# Designing a minibinder for an Enterococcus DUF1642 protein

The target is a DUF1642 domain-containing protein from Enterococcus, or possibly one domain of it.

Target sequence: MNKREAILFLEKKRDKAIGDMSFFGEGSRKGLMNEIRVNTYDIAINTVQQIDEPIDTLAQEYDVEPDTIREWLDRGHAGSFEKVVVSQEFADWVEKAMVYQVMTKEWCLKEIANMGWADWLHDPQNGEKYPCDNHWSCEVSENKEKHIKAIYDGYTVKPKRWVVKDSDGEYVYDLHLCHIDTTAHSSNTTQFDILTFTNHAKAEAVATLIEGSVEEV

Its site is mostly helical. The stretch from Arg29 to Ile51 mixes hydrophobic, polar and charged side chains. It is joined by the N-terminal region, a patch around Cys178 and the segment from Asn199 to Leu209.

The binder has 89 residues and contains both helices and strands.

Starting sequence: GKKRRRYKVFDLSDKEDFEELFEEAKEIVEIIKDLAGGAGDEDLVQPLLRAIFHSLADAFDDDIPADAQWYFFLDDNGRFYFVYEAEEE

Predicted complex (target, then binder):
């Protein structure tokens, strides 16, 4: 499915949801669900319209045709599943971009590709340019291919990990939702694997709900 | 007032109405991934999930301010986490 075909498909789905919204009535539960669908398809259409294929950026950098880049990426998935190891700071930068940038992978790839004398990595939230003597971003600049692969294929870090402890000192091992309400399950036994978080903000959110605390492991 | 970070966790696989919505969202995600030339790109799904969660929050809990800053995560078990700022009570 190409970009034009995808937009037409999504528009058809949105048009059906608009009709269903009108059919079920604006105040009804099914009307509301279709209103959510309309909003979802509108955002999807806008996202597809804004897709800027990062393959062209890579093709320019390596002086190859875009199909060669696609072939390299396909071979990487078929021939090796080993993920590159990146710094925690790089991983944090990527995660922040996931929160604040609409097309996170493309944004990160353009940032890495544009690193040089006149431009550097930017903070995804506030747009401020990082100092060029920043050690982790210098490592990214010196190892662009590695970090481009990290964005496409995923990566590992020596992760900082967090666990959540409840007010009784027991560790959260799972999060369950019965309906819309939230339930965090904790235990002081080794019967359950303790839920580890790789995102500190998620761990703090869970801790806030249960009036507990976050610990780094 | 002073804002505090709050969150809700949804396991939307437990609700039939929301299960259909999320299956449609997964279809949209696959379309976006195919167009972006890659597999498994959660970065492209974040705006969609944010829109879905914002719409769900508005539908089921009018106490959340429309201008509240939101962010969320999807884990491998299909659980959604979101965090928002609200006035301290």
């Amino acid at each position: 499915m190409n970009k034009r075909e995808a937009i037409l498909f999504l528009e058809k789905k949105r048009d059906k949801a608009i009709g269903d919204m009108s059919f079920f009535g604006e105040g009804s539960r099914k009307g509301l669900m279709n209103e959510i669908r309309v909003n979802t398809y509108d955002i999807a259409i806008n996202t597809v319209q804004q897709i800027d294929e990062p393959i062209d950026t890579l093709a320019q950098e390596y002086d190859v045709e875009p199909d060669t880049i696609r072939e390299w990426l396909d071979r990487g998935h078929a021939g090796s599943f080993e993920k590159v190891v990146v710094s925690q700071e790089f991983a944090d930068w990527v995660e922040k971009a996931m929160v604040y940038q609409v097309m996170t992978k493309e944004w990160c790839l353009k940032e890495i590709a544009n690193m040089g004398w006149a431009d550097w990595l930017h903070d995804p939230q506030n747009g401020e340019k990082y100092p060029c003597d920043n050690h982790w971003s210098c490592e990214v600049s010196e190892n662009k291919e590695k970090h481009i692969k990290a964005i496409y294929d995923g990566y590992t870090v020596k992760p900082k990990r967090w666990v959540v402890k409840d007010s009784d000192g027991e560790y959260v091992y799972d999060l369950h939702l019965c309906h819309i309400d939230t339930t965090a399950h904790s235990s002081n036994t080794t019967q359950f694997d303790i839920l580890t978080f790789t995102n500190h903000a998620k761990a703090e959110a869970v801790a806030t709900l249960i009036e507990g605390s976050v610990e780094e492991v | 007032g002073k804002k505090r970070r709050r969150y809700k966790v949804f396991d939307l696989s437990d609700k039939e109405d929301f299960e259909e919505l999320f299956e449609e969202a997964k279809e949209i995600v696959e379309i976006i991934k195919d167009l972006a030339g890659g597999a498994g790109d959660e970065d492209l799904v974040q705006p969609l999930l944010r829109a879905i969660f914002h719409s769900l929050a508005d539908a089921f809990d009018d106490d959340i301010p429309a201008d509240a800053q939101w962010y969320f995560f999807l884990d491998d078990n299909g659980r959604f986490y979101f965090v928002y700022e609200a006035e301290e009570e």

All structures and binding changes here are computed predictions, not measurements. Each trial makes one or more swaps in the best design so far, called the reference.

## Trial 1: A68P

Problem: Binder Ala68 sits in a loop, with no lasting target contact. Predict the outcome of A68P on complex formation.

Solution: Complex formation is predicted to be favoured, and A68P enters the reference. Pro68 makes no lasting contact either, but the binder shifts: its Leu48 moves from target Ala44 to Thr40, and its Ser55 loses a hydrogen bond to target Asn39. Proline may help by stiffening the loop.

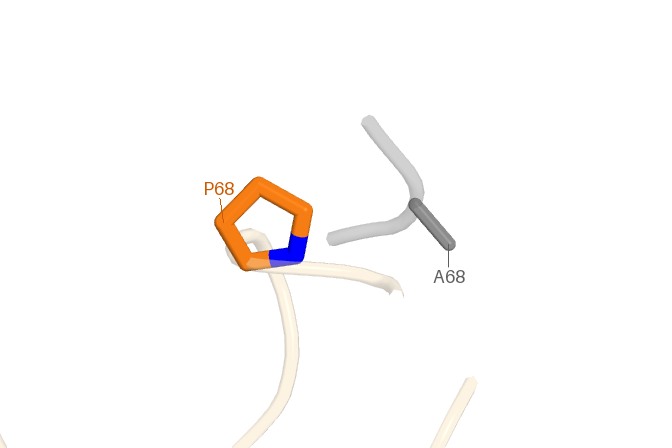
A68P, with no target residue near enough to draw; close-ups show old side chains in gray, new ones in orange and target residues in blue. Each close-up shows one of several predicted models, with close polar atoms joined by dashes; the discussion ignores those that don't recur across predictions.

## Trial 2: S55L

Problem: Ser55, in binder helix 2, rests against target Ile36. If built, would the S55L variant beat the reference at binding?

Solution: Probably not; it is predicted to fall short, and the reference stands. Leu55 reaches target Ile36 and Asn39, so the contacts do not explain the setback.

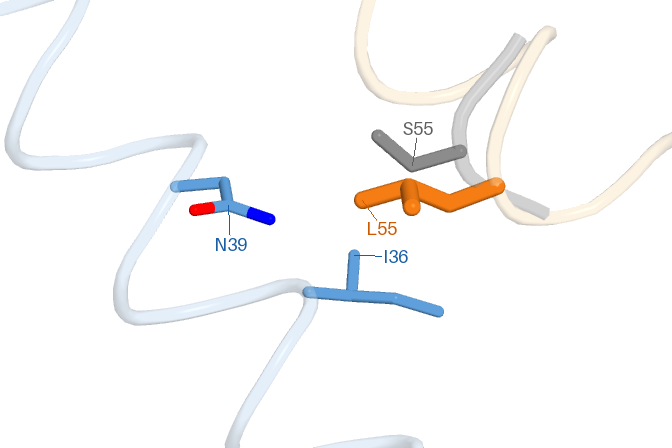
S55L beside target Ile36 and Asn39.

## Trial 3: S13F

Problem: Binder Ser13 is a loop residue with no regular partner on the target. Rate S13F for its effect on binding.

Solution: Neutral, by prediction, so it is not kept. Phe13 also finds no partner, which probably leaves its ring with nothing to contribute.

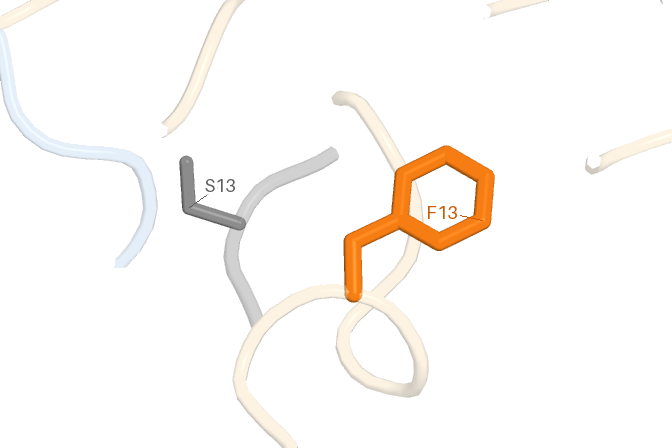
S13F, with no target residue near enough to draw.

## Trial 4: F60L

Problem: Phe60, in binder helix 2, leans on target Arg29. Predict how F60L affects complex formation.

Solution: It is predicted to leave complex formation about the same, and Phe60 stays. Leu60 gives up the contact, suggesting that it matters little.

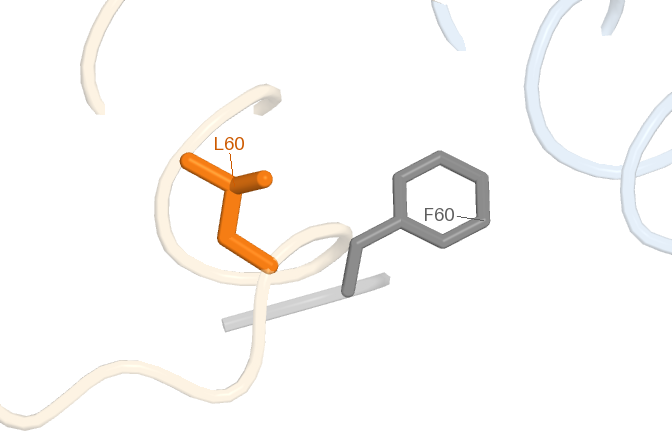
F60L, with no target residue within drawing range.

## Trial 5: L21Y/A25L

Problem: In binder helix 1, Leu21 touches target Met33 and Ile36, while Ala25 has no stable contact. Would L21Y/A25L bind better than the reference?

Solution: Most likely, yes: predicted binding improves, and both swaps carry forward. Tyr21 keeps leucine's partners, adds target Arg37 and Thr40, and hydrogen-bonds to Thr40, which Leu25 only grazes. Elsewhere, binder Glu16 gains a salt bridge to target Arg29, and binder Leu48 returns to target Ala44. Tyrosine's broad ring and polar tip plausibly suit this mixed surface, though the trial does not separate the swaps.

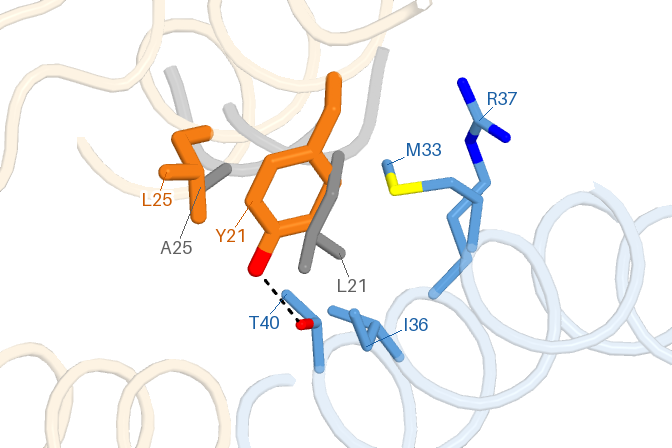
L21Y/A25L with target Met33, Ile36, Arg37 and Thr40.

## Trial 6: D75E

Problem: Asp75, in binder strand 2, brushes target Cys178. How does D75E rate as a change to binding?

Solution: Most likely neutral in predicted binding, so Asp75 remains. The longer Glu75 settles against target Cys178, but binder Glu16 loses its salt bridge to target Arg29. The changes may cancel, or both may be minor.

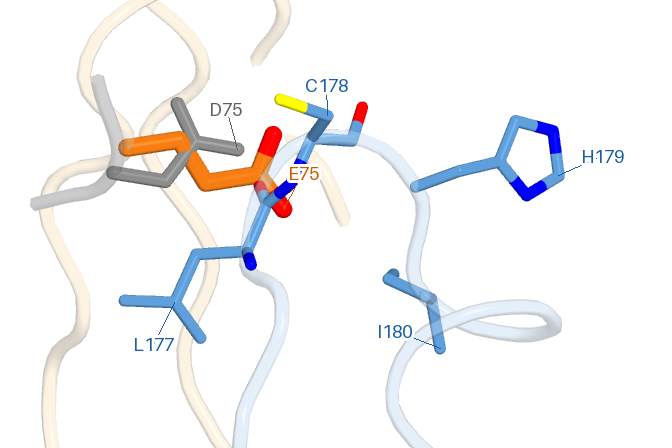
D75E with target Leu177, Cys178, His179 and Ile180.

## Trial 7: R6T/E24D

Problem: Arg6, in binder strand 1, skims target Thr208. Glu24, in helix 1, forms a salt bridge with target Arg37 and both touches and hydrogen-bonds to Tyr41. Predict the effect of R6T/E24D on complex formation.

Solution: Little change is predicted, and neither swap is kept. Thr6 still skims target Thr208. Asp24 loses the hydrogen bond but retains the salt bridge and packing, so a shorter acid appears sufficient.

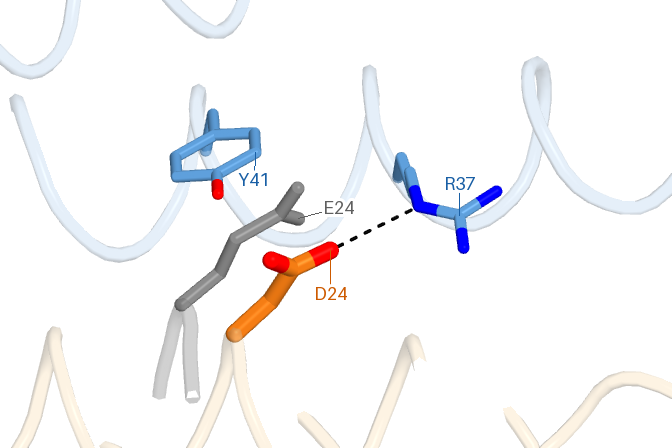
E24D beside target Arg37 and Tyr41.

## Trial 8: A51I/I52Q

Problem: In binder helix 2, Ala51 sits against target Ile43, and Ile52 against target Thr40. Would A51I/I52Q outdo the reference at binding?

Solution: Probably not; modelled binding falls short, and the pair is dropped. Ile51 holds no contact, and Gln52 only grazes target Ile36 and Asn39. Extra bulk at 51, polarity at 52, or both may spoil a close fit.

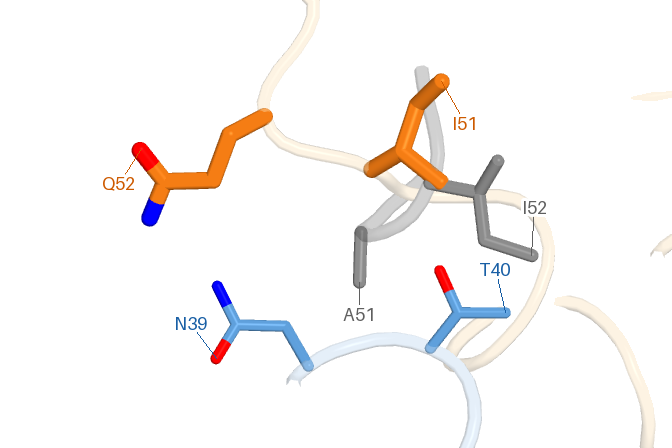
A51I/I52Q with target Asn39 and Thr40.

## Trial 9: E42Q

Problem: Glu42, in a binder loop, touches target Asn199 and forms a salt bridge with Lys202. Rate E42Q as a modification to binding.

Solution: It is expected to be neutral, and the reference stands. Uncharged Gln42 loses the bridge and just brushes target Asn199, so that charge pair seems dispensable.

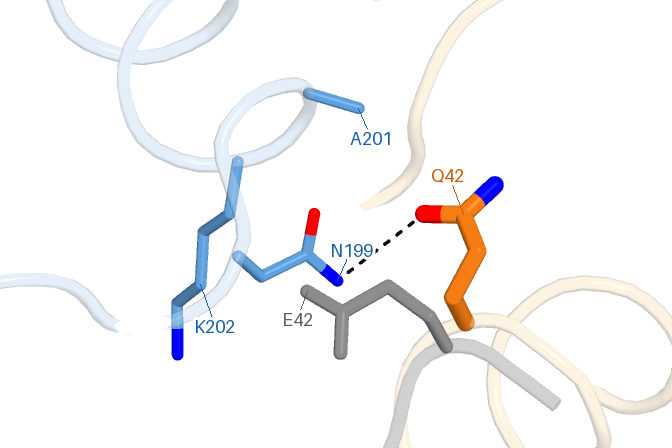
E42Q near target Asn199, Ala201 and Lys202.

## Trial 10: S55L/A59K/W70A

Problem: In binder helix 2, Ser55 now grazes target Asn39, and Ala59 touches target Ile36. Binder Trp70, in a loop, has no lasting contact. Predict the outcome of S55L/A59K/W70A on complex formation.

Solution: Complex formation is predicted to be favoured, and all three swaps join the reference. Leu55 lies against target Asn39, while Lys59 covers target Leu32 and Ile36 and forms a salt bridge with Glu35. Ala70 stays unengaged, and binder Glu24 loses its hydrogen bond to target Tyr41.

Lysine's hydrocarbon stem and charged tip may suit this patch, but no swap can be credited alone. S55L by itself hurt predicted binding earlier, so its effect may be outweighed here or depend on its neighbours.

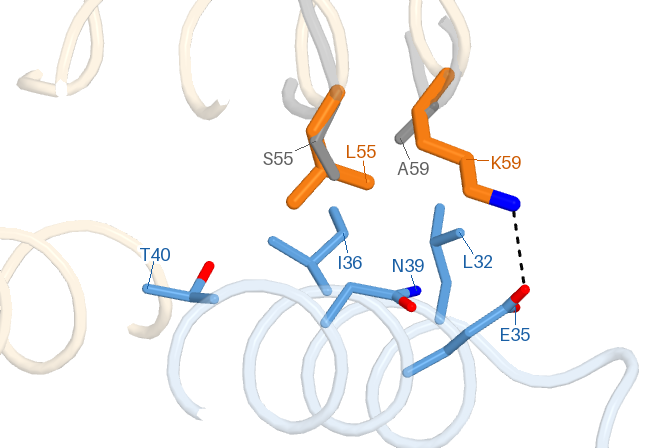
S55L/A59K with target Leu32, Glu35, Ile36, Asn39 and Thr40.

## Trial 11: D41E/K59E

Problem: Asp41, in a binder loop, pairs with target Lys202. Binder Lys59 meets target Leu32, Glu35 and Ile36. If built, would D41E/K59E beat the reference?

Solution: Probably not; they are predicted to bind about evenly, so the reference stays. Glu41 hardly reaches target Lys202, and Glu59 trades lysine's contacts for a salt bridge to target Arg29. With both charges available nearby, position 59 can apparently switch partners.

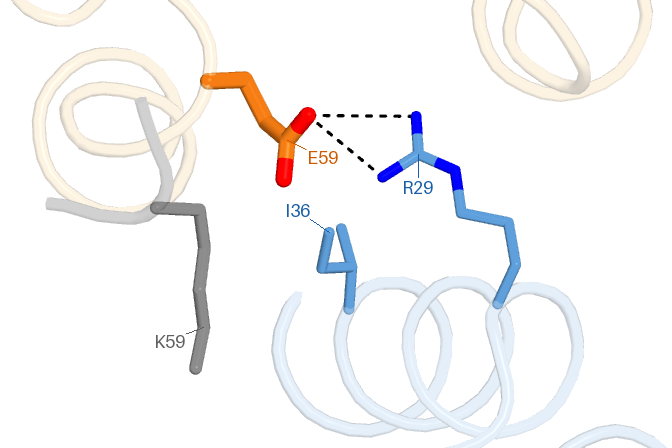
K59E with target Arg29 and Ile36.

## Trial 12: I32Q/L35H

Problem: In binder helix 1, Ile32 touches target Thr47, and Leu35 sits among target Asn2, Lys3, Val48 and Ile51. Rate I32Q/L35H for binding.

Solution: Very harmful, by prediction, and the pair is rejected. The binder cannot be placed reliably, so its new contacts are unknown. Polar side chains are costly to bury, which may be why this pair fares badly.

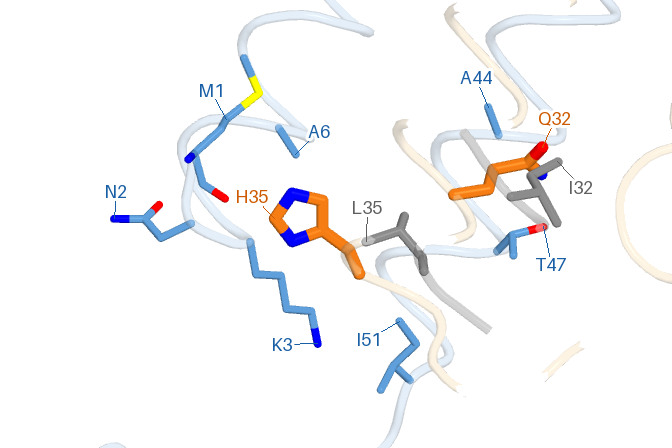
I32Q/L35H with target Met1, Asn2, Lys3, Ala6, Ala44, Thr47 and Ile51.

## Trial 13: Y21R/E24L/E42Y

Problem: Binder Tyr21 spans target Met33, Ile36, Arg37 and Thr40. Binder Glu24 pairs with target Arg37, and binder Glu42 hydrogen-bonds to target Asn199. Predict how Y21R/E24L/E42Y affects complex formation.

Solution: Complex formation is predicted to be strongly disfavoured, and the reference stands. No dependable bound arrangement emerges. Adding a positive charge while removing a negative one near target Arg37 could cause repulsion, but each swap's share is unresolved.

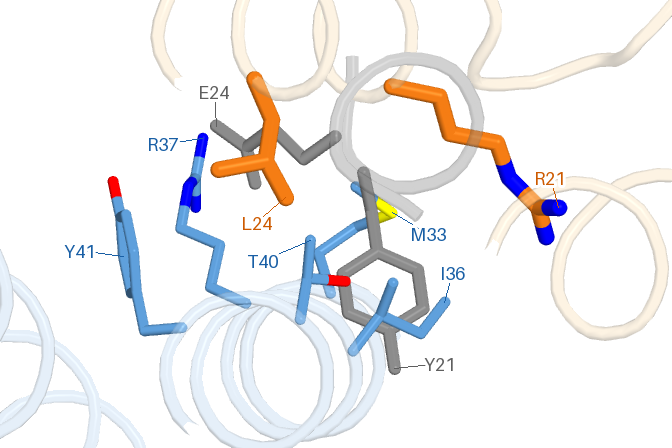
Y21R/E24L with target Met33, Ile36, Arg37, Thr40 and Tyr41.

## Trial 14: F18L/Y21S/L35I

Problem: Along binder helix 1, Phe18 touches target Met33, Tyr21 reaches from target Met33 to Thr40, and Leu35 meets target Asn2, Lys3, Val48 and Ile51. Would F18L/Y21S/L35I bind better than the reference?

Solution: Probably not; it is predicted to fall far short and is discarded. Leu18 keeps target Met33, but Ser21 merely brushes target Arg37, and Ile35 loses target Lys3 and Val48. Lost packing at 21 and 35 is a likely cause, despite new contacts from binder Phe60 to target Met33 and Ile36.

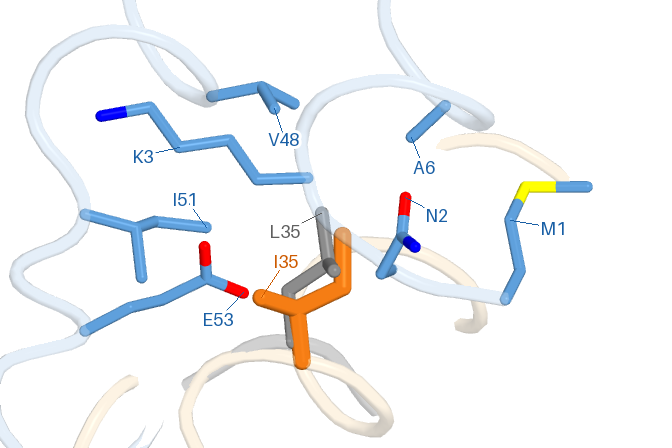
L35I with target residues including Asn2, Lys3, Val48 and Ile51.

## Trial 15: A36M/Y71E/Y81H

Problem: Ala36, in binder helix 1, grazes target Ile51. On binder strands 2 and 3, Tyr71 touches target Lys202 and Ala205, and Tyr81 touches target Leu209. How does A36M/Y71E/Y81H rate?

Solution: Harmful to predicted binding, so it is not kept. Met36 settles on target Ile51, but Glu71 and His81 disengage. The binder shifts, and its Arg5 loses target Glu204 and Thr208. One or both tyrosines may help seat the strands on this target helix.

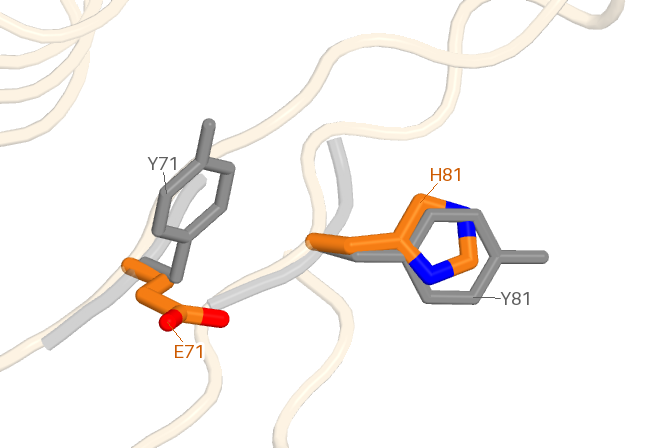
Y71E/Y81H, with no target residue close enough to draw.

## Trial 16: E27K/A36K

Problem: In binder helix 1, Glu27 lies against target Phe9, and Ala36 skims target Ile51. Predict the outcome of E27K/A36K on complex formation.

Solution: Complex formation is predicted to be essentially unaffected, and the reference stays. Lys27 still touches target Phe9, and Lys36 rests on target Ile51. The contact at 27 probably relies on side-chain carbons more than charge.

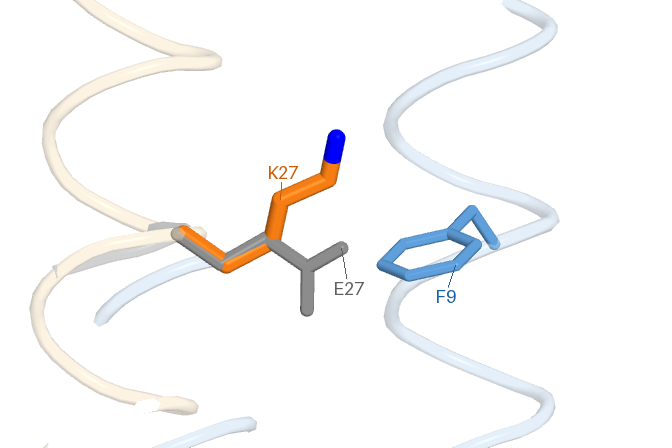
E27K beside target Phe9.

## Trial 17: L44T/F73Y

Problem: Leu44, in a binder loop, touches target Thr47 and Ile51. Phe73, in binder strand 2, covers target Ala205, Val206 and Leu209. Would L44T/F73Y beat the reference?

Solution: Probably not; computed binding is about even, and neither swap is kept. Thr44 retains only target Ile51. Tyr73 now rests on target Leu177 and hydrogen-bonds to the backbone of Leu177 and Cys178, perhaps offsetting the lost packing.

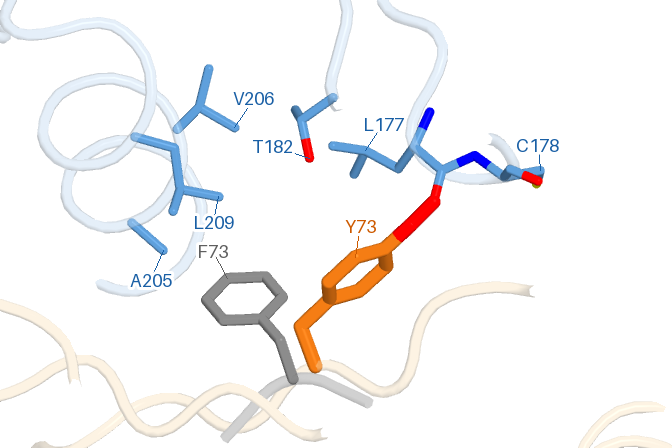
F73Y with target Leu177, Cys178, Thr182, Ala205, Val206 and Leu209.

## Trial 18: Y21V

Problem: Binder Tyr21 lies across target Met33, Ile36, Arg37 and Thr40, hydrogen-bonding to Thr40. Rate Y21V as a modification to binding.

Solution: It is predicted to be harmful, so Tyr21 stays. Val21 keeps only target Met33 and Arg37, and binder Lys59 loses its salt bridge to target Glu35. This lone swap supports the inference that tyrosine's reach, its hydroxyl or both matter here.

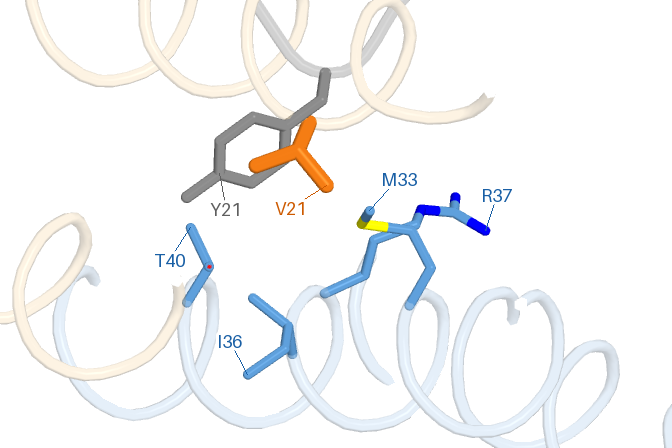
Y21V with target Met33, Ile36, Arg37 and Thr40.

## The resulting design

The best design comes from trial 10 and carries L21Y/A25L/S55L/A59K/A68P/W70A. Its predicted binding is far better than that of the start, and its interface is modelled with confidence.

Final sequence: GKKRRRYKVFDLSDKEDFEEYFEELKEIVEIIKDLAGGAGDEDLVQPLLRAIFHLLADKFDDDIPADPQAYFFLDDNGRFYFVYEAEEE

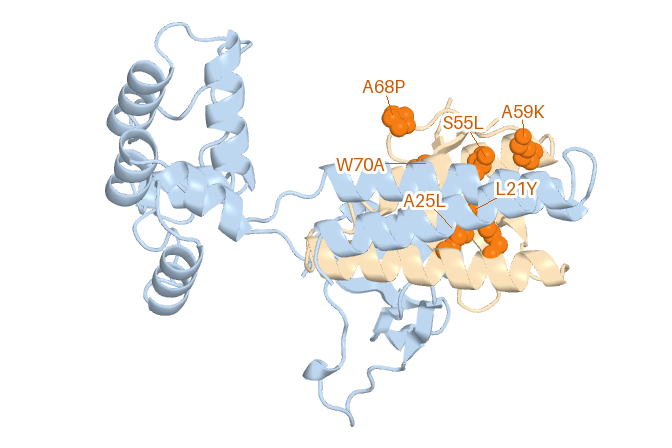
The final complex, with the target pale blue, the binder pale orange and side chains that differ from the start as orange spheres.

## What this target wants

The predictions favour a binder that lays two helices along the target's Arg29 to Ile51 stretch. The clearest preference is for tyrosine at binder position 21, combining broad packing with a hydrogen bond to target Thr40. Grouped swaps suggest keeping hydrophobic Ile32, Leu35 and Ile52, a small Ala51, an acid at 24 facing target Arg37, and Tyr71 and Tyr81 against the target helix around Ala205. Proline is favoured at binder position 68, while a long side chain of either charge appears acceptable at 59.

The predictions argue against shrinking binder Tyr21, making 32 and 35 polar together, or replacing both Tyr71 and Tyr81 with more polar residues. They also hint that extra positive charge facing target Arg37 is best avoided.